# An antibody interface on a Rap1a immunity domain

A tryptophan, set beside a methionine in a loop between helices, is the most distinctive residue of this site on the Rap1a immunity protein domain-containing protein from Aestuariivirga. Mutants of an antibody Fv were tried against it, each built on and compared with the best design so far, the incumbent. All structures and binding effects were computed, not measured.

Target sequence: MIRTSRLLSAALFALAGLAPLPASAGTVTGQQLLSLCTANMWGKGHATEAAECMGYVIGVSDTFNCIESDHGFTWDSGRGVSQPAMVASVVQWLQNHPEALQFEAHRVVGAALQAAFPCK

Starting Fv: VH: EVQLVESGGGLVQPGGSLRLSCVASGFSFRAFNMNWVRQAPGKGLEWLSYINFNGEKIYYADSVKGRFTISRDNAKNSMYLQMNSLRAEDTAVYYCVRVKFLFLSAGQYFPFDSWGQGTLVTVSS VL: DIVMTQSPLSLPVTPGEPASISCRSSQSLLSNGYNALDWYLQKPGQSPQLLIYLASNRASGVPDRFSGSGSGTDFTLKISRVEAEDVGVYYCMQSYSGVTFGQGTRLEIK

Computed backbone of the complex, before any changes:
Amino acid sequence: MIRTSRLLSAALFALAGLAPLPASAGTVTGQQLLSLCTANMWGKGHATEAAECMGYVIGVSDTFNCIESDHGFTWDSGRGVSQPAMVASVVQWLQNHPEALQFEAHRVVGAALQAAFPCK
Amino acid sequence: EVQLVESGGGLVQPGGSLRLSCVASGFSFRAFNMNWVRQAPGKGLEWLSYINFNGEKIYYADSVKGRFTISRDNAKNSMYLQMNSLRAEDTAVYYCVRVKFLFLSAGQYFPFDSWGQGTLVTVSS
Amino acid sequence: DIVMTQSPLSLPVTPGEPASISCRSSQSLLSNGYNALDWYLQKPGQSPQLLIYLASNRASGVPDRFSGSGSGTDFTLKISRVEAEDVGVYYCMQSYSGVTFGQGTRLEIK
């Protein structure tokens, strides 16, 4: 029982060290988000990336407001902000805070929406 | 106060090589997608190449593919165009161009909002 | 490749009068409700500057005498009252599939 537990732990650790790790859900970075939101310029090939960008930003924005914070962030969700304006604020935030490219994207969205659309 | 300053142009013989540089200031260069565009003397504009903010996505016009290489060094706020196997038809002013991001309900859009002053490349015997 | 065709290529205009520049694409530029067409002005001795994006939107700092219209394959740039500072070469650009420019329209004051 205990010996099989240690062998299973070692095997899982060794497999994790040798195989490429699966893409982690919830580990989208600011860089990955900026890449989706500015995946560019050959328009008919980029509708999927634009939808992924919008979906990510909207999804995160639905988790917090002026009453329920997320990681200390709040934003004025009741103000009628358009979805394109929300995405634009996220891209602008990253372009003004390039150090945030390595941070978790949901924190970037939080910071960007709070800065652009603060609560009263 | 966005500034893009190209350099490295000059006179070169056919078959020669040049490396153009673009130094950016007044914005966070490492978060912006960039292009090269050229204009032959007395002629119109021709798009040449694109590089995204981290250098992972690169595209070329067919006219320069295989001869020109775009790159960037975000630590130096600089973009480069390595031009090899130059031909007389490559004679032009070369512009460094910043891409503005727009996200509309219908998708992403990328106008060329800031242009450098250009650097002249002359390919002549 | 999408071919962009401008007309006229040369446009002399009396100051104070309107001007109109046509741009036609070999394919529709309409994607998801918007047209991937921009207009640029290159004034004498200067690099190009953005005037109009997505067919009809004025860039920041562009006077309201400039307007863009059209959809699909046919686009028009209008200047309601030409001023001396409007002299230069006007280019349309598509970014629907790759990037191509029109040949340019040289606007001159008579």

Numbering is sequential along each chain and follows no antibody scheme. Antibody residues are marked heavy or light, and all others belong to the target.

## CDR-H1 and CDR-H3 against the helices

Heavy F32W was predicted to improve binding and gave the new incumbent. Both rings lay against target Q95, so this CDR-H1 contact did not itself explain the gain. The larger indole may have adjusted its surroundings, since hydrogen bonds appeared from heavy N33 to T38 and from heavy K57 to S35.

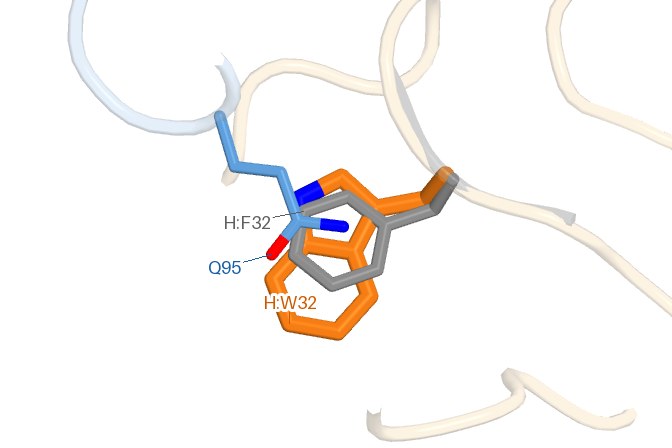
Heavy F32W beside target Q95, with the old side chain in gray, the new in orange and the target in blue. Throughout, dashed lines are the polar contacts of just the one model drawn; only those that persist from model to model count as bonds in the text.

With heavy F101Y + L102I + F103Y and light S31D, predicted binding was stronger, and all four substitutions were carried forward. In CDR-H3, heavy Y101 gave up contact with C37 and V91 but hydrogen-bonded to the backbone of T38 and N40. Heavy Y103 left M54, kept P84 and V87, reached A88 and V91, and bonded to the C37 backbone. Heavy I102 made no lasting contact and light D31 only grazed G43, so the new hydroxyls were plausible contributors, although this mutant did not isolate them.

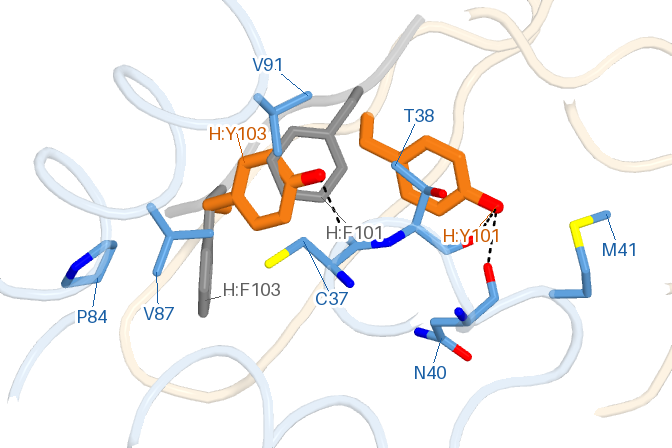
Heavy F101Y + F103Y with target C37, T38, N40, P84, V87 and V91.

Heavy R30Q + N33L + N54S + F110W was predicted to impair binding severely. Heavy Q30 and L33 still touched the target but lost the hydrogen bonds to the backbone of P98 and T38, respectively. Heavy W110 bonded to the M41 backbone while leaving N40 and W42, and heavy position 54 remained peripheral. Heavy Y103 also lost its bond to C37, so the cost may have reflected a general erosion of polar contacts.

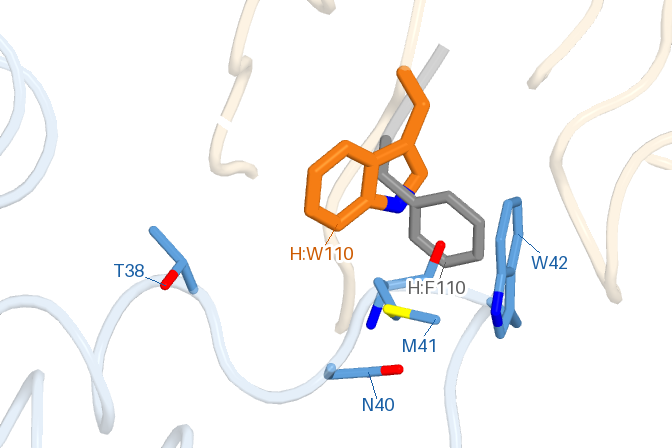
Heavy F110W with target T38, N40, M41 and W42.

The reversion heavy Y101F weakened predicted binding. Without its hydroxyl, the ring lost the bonds to T38 and N40 and settled against C37, T38 and V91, while heavy Y103 switched its bond from C37 to A50. In this background, the hydroxyl seemed to help position both rings.

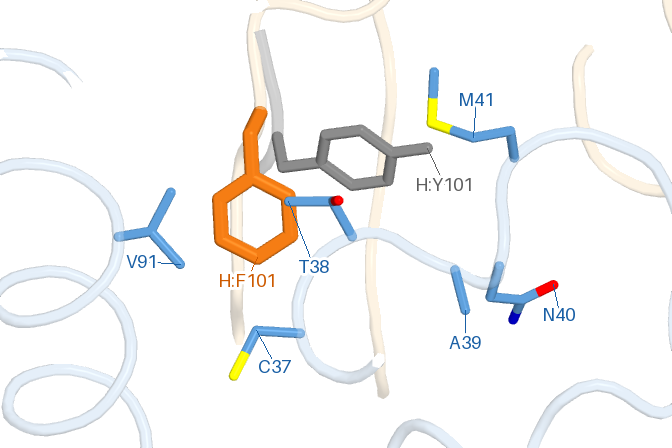
Heavy Y101F with target C37, T38, N40 and V91.

Predicted binding was far weaker with heavy Y101R. Arginine bonded to the C37 backbone in place of T38 and N40, and heavy Q108 lost its bond to L36. A flexible, charged donor was apparently a poor replacement for an aromatic ring here.

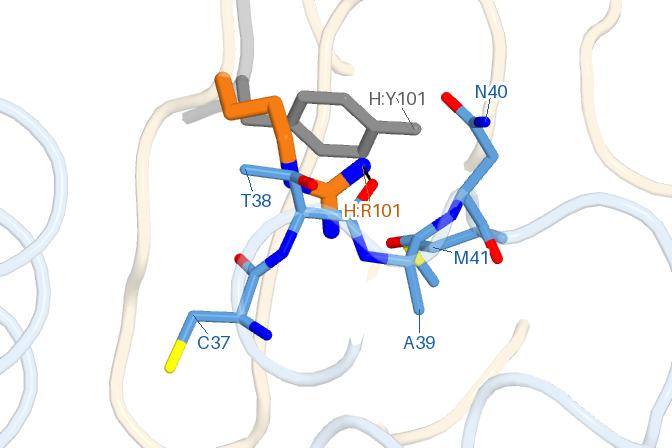
Heavy Y101R with target residues C37 to M41.

## The tryptophan loop and the adjoining helix end

Heavy A106Y + F110P with light G98P was predicted to improve binding, and this mutant became the incumbent. Heavy P110 kept the phenylalanine's contacts with M41 and W42, though not N40. In CDR-L3, light P98 rested against W42, which the glycine had only brushed, while heavy W47, heavy Y59 and light V99 lost contact with it. Heavy position 106 had no stable partner before or after. The prolines may have stiffened their loops in a suitable shape, but their separate effects were not resolved.

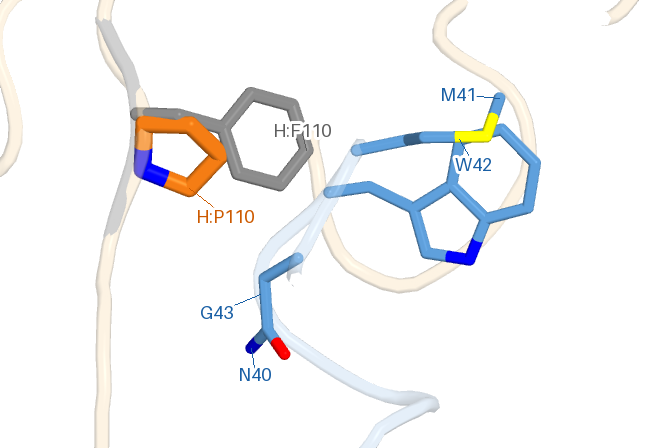
Heavy F110P with target N40, M41, W42 and G43.

Heavy N33E made predicted binding weaker. The asparagine had hydrogen-bonded to both the backbone and the side chain of T38, whereas glutamate merely lay against M41. A carboxylate cannot donate a hydrogen bond as an amide can, which probably mattered at this helix end.

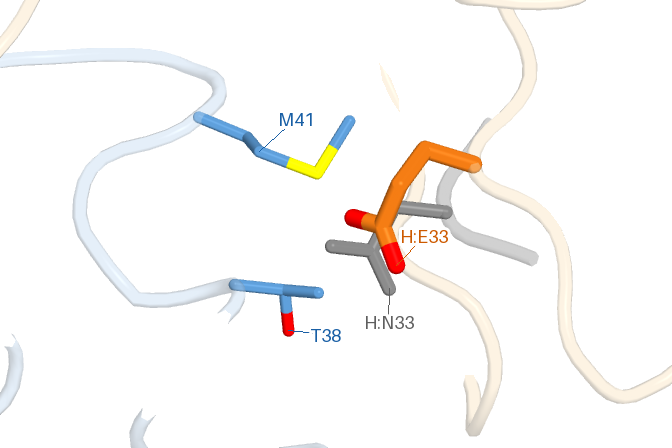
Heavy N33E with target T38 and M41.

For heavy N33K + Y50F + Y59I, predicted binding was much weaker. Lysine retained the bond to the T38 backbone but not the one to its side chain. In CDR-H2, heavy F50 and I59 met W42, where the tyrosines had met M41. Either the poorer fit to T38 or the reduced packing around M41 could have contributed.

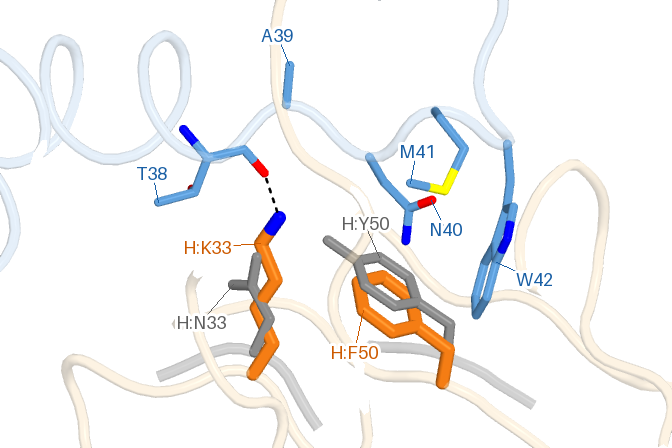
Heavy N33K + Y50F with target residues T38 to W42.

## CDR-H3 and CDR-L3 along the target backbone

Combining heavy Q108Y + P110V with light S95Y + S97F was predicted to impair binding. Heavy Q108 had bonded to the backbone of L36, C37, A39 and N40, and tyrosine preserved only the bonds to A39 and N40. Heavy V110 fell out of contact, and light Y95 lost the serine's bonds to G43. Light F97 gained packing against W42, but added bulk seemingly could not make up for these losses.

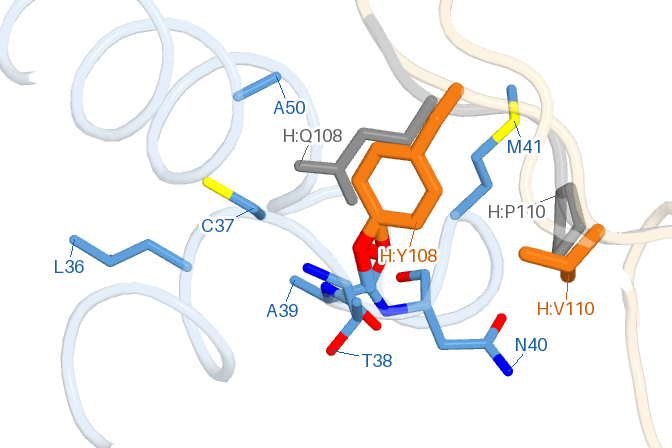
Heavy Q108Y + P110V with target residues L36 to M41 and A50.

Heavy N33H + Q108R + P110F with light S97G left predicted binding far weaker. Heavy R108, like the tyrosine before it, lacked the bonds to L36 and C37. Heavy H33 lost the bond to the T38 backbone, and heavy Y101 lost its backbone bonds as well. Heavy F110 touched M41 alone, while light G97 bonded to W42 through its own backbone. Disruption of the polar network around T38 was a likely cause.

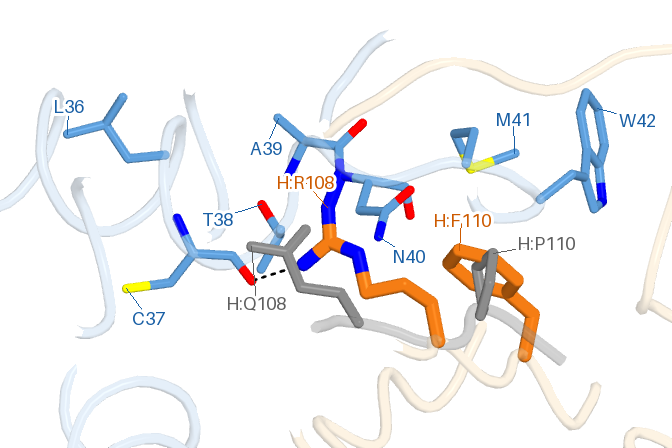
Heavy Q108R + P110F with target residues L36 to W42.

A large fall in predicted binding followed heavy K57A + S105M + P110I with light S95F. Heavy A57 met N40, but heavy M105 and I110 held no persistent contact, and light F95 exchanged the G43 bonds for contacts with M41 and W42. The antibody shifted on the target, and heavy R30, W32 and N33 all lost interactions. That movement made the loss hard to assign to any one substitution.

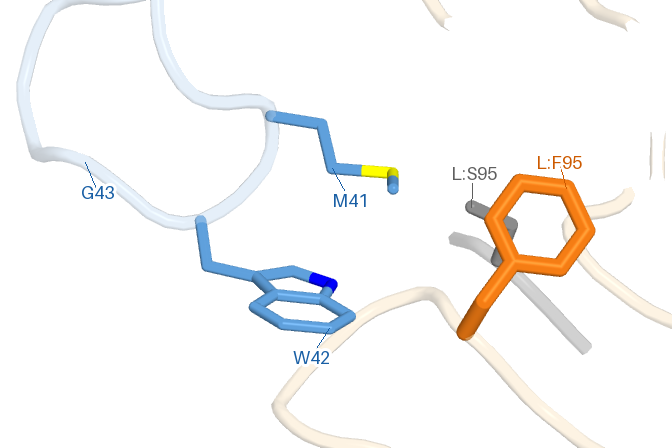
Light S95F with target M41, W42 and G43.

## The aromatic residues of CDR-H3

Heavy Y101F, now tried in the proline-containing incumbent, left predicted binding about the same and was not adopted. The hydroxyl's bonds disappeared again, but this time the ring stayed against T38 and N40, and heavy Y103 kept its bond to C37. The hydroxyl may therefore have mattered less once the surrounding loop held the ring in place.

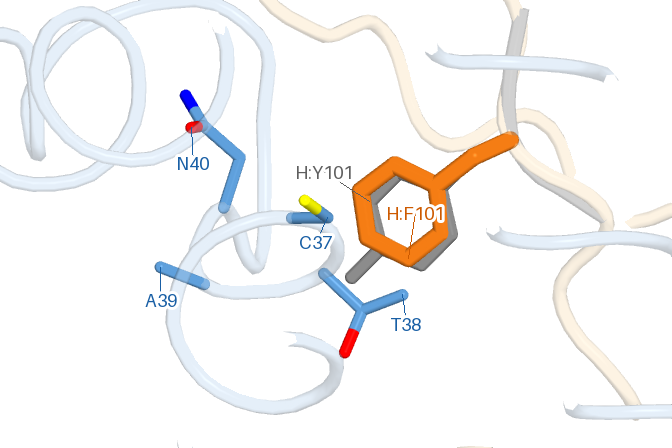
Heavy Y101F with target C37, T38, A39 and N40.

Predicted binding was weaker for heavy Y50I + Y103H + S105M with light S95N. The smaller, more polar heavy H103 retained only V87 from the tyrosine's broad patch, and heavy M105 merely skimmed the surface nearby. Heavy position 50 moved from M41 to W42, and light N95 lost the G43 bonds. Reduced hydrophobic packing was a plausible cause, though the antibody also changed its placement.

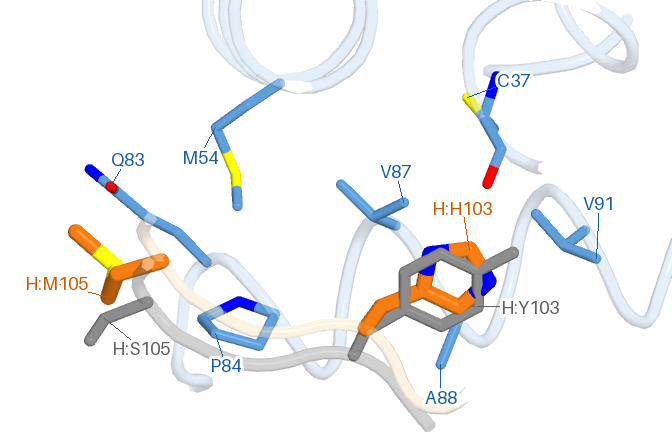
Heavy Y103H + S105M with target C37, M54, P84, V87, A88 and V91.

Heavy Y106L made no appreciable difference to predicted binding, and the incumbent stood. Neither side chain engaged the target consistently, which suggested a tolerant position.

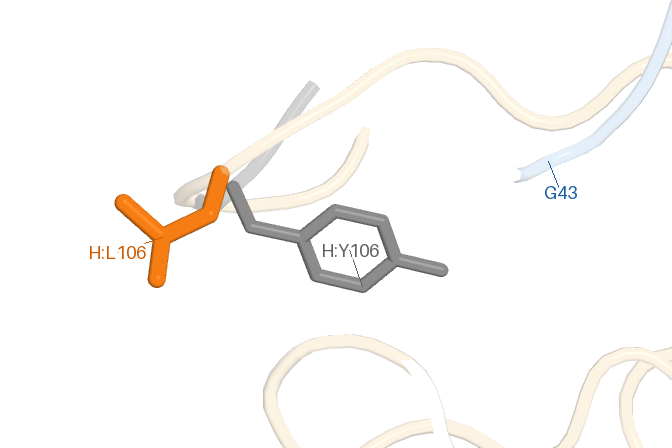
Heavy Y106L with target G43.

## The interface as a whole

The best design carried heavy F32W + F101Y + L102I + F103Y + A106Y + F110P and light S31D + G98P. Its modelled interface was confident, and its predicted binding was far stronger than that of the starting Fv.

Final Fv: VH: EVQLVESGGGLVQPGGSLRLSCVASGFSFRAWNMNWVRQAPGKGLEWLSYINFNGEKIYYADSVKGRFTISRDNAKNSMYLQMNSLRAEDTAVYYCVRVKYIYLSYGQYPPFDSWGQGTLVTVSS VL: DIVMTQSPLSLPVTPGEPASISCRSSQSLLDNGYNALDWYLQKPGQSPQLLIYLASNRASGVPDRFSGSGSGTDFTLKISRVEAEDVGVYYCMQSYSPVTFGQGTRLEIK

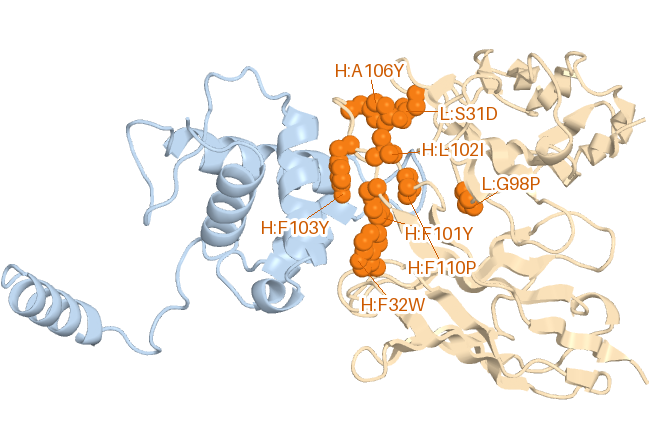
The final complex, with the target in pale blue, the antibody in pale orange and side chains that differ from the start as orange spheres.

The predictions favored a binder that hydrogen-bonded to the target backbone from L36 to N40, using neutral amides at heavy 33 and 108. They favored an aromatic ring at heavy 101, with tyrosine the safer choice across backgrounds, a tyrosine at heavy 103 spanning C37 and the P84 to V91 helix face, and tryptophan at heavy 32 against Q95.

Around M41, W42 and G43, the preferred arrangement had tyrosines at heavy 50 and 59, prolines at heavy 110 and light 98, and a small serine at light 95. These positions, like heavy 103 and 108, were varied only in combination, so their individual roles remain inferences. The predictions argued against charge at heavy 33, 101 or 108, against larger residues at light 95, and against trading hydrogen bonds to the target backbone for extra bulk.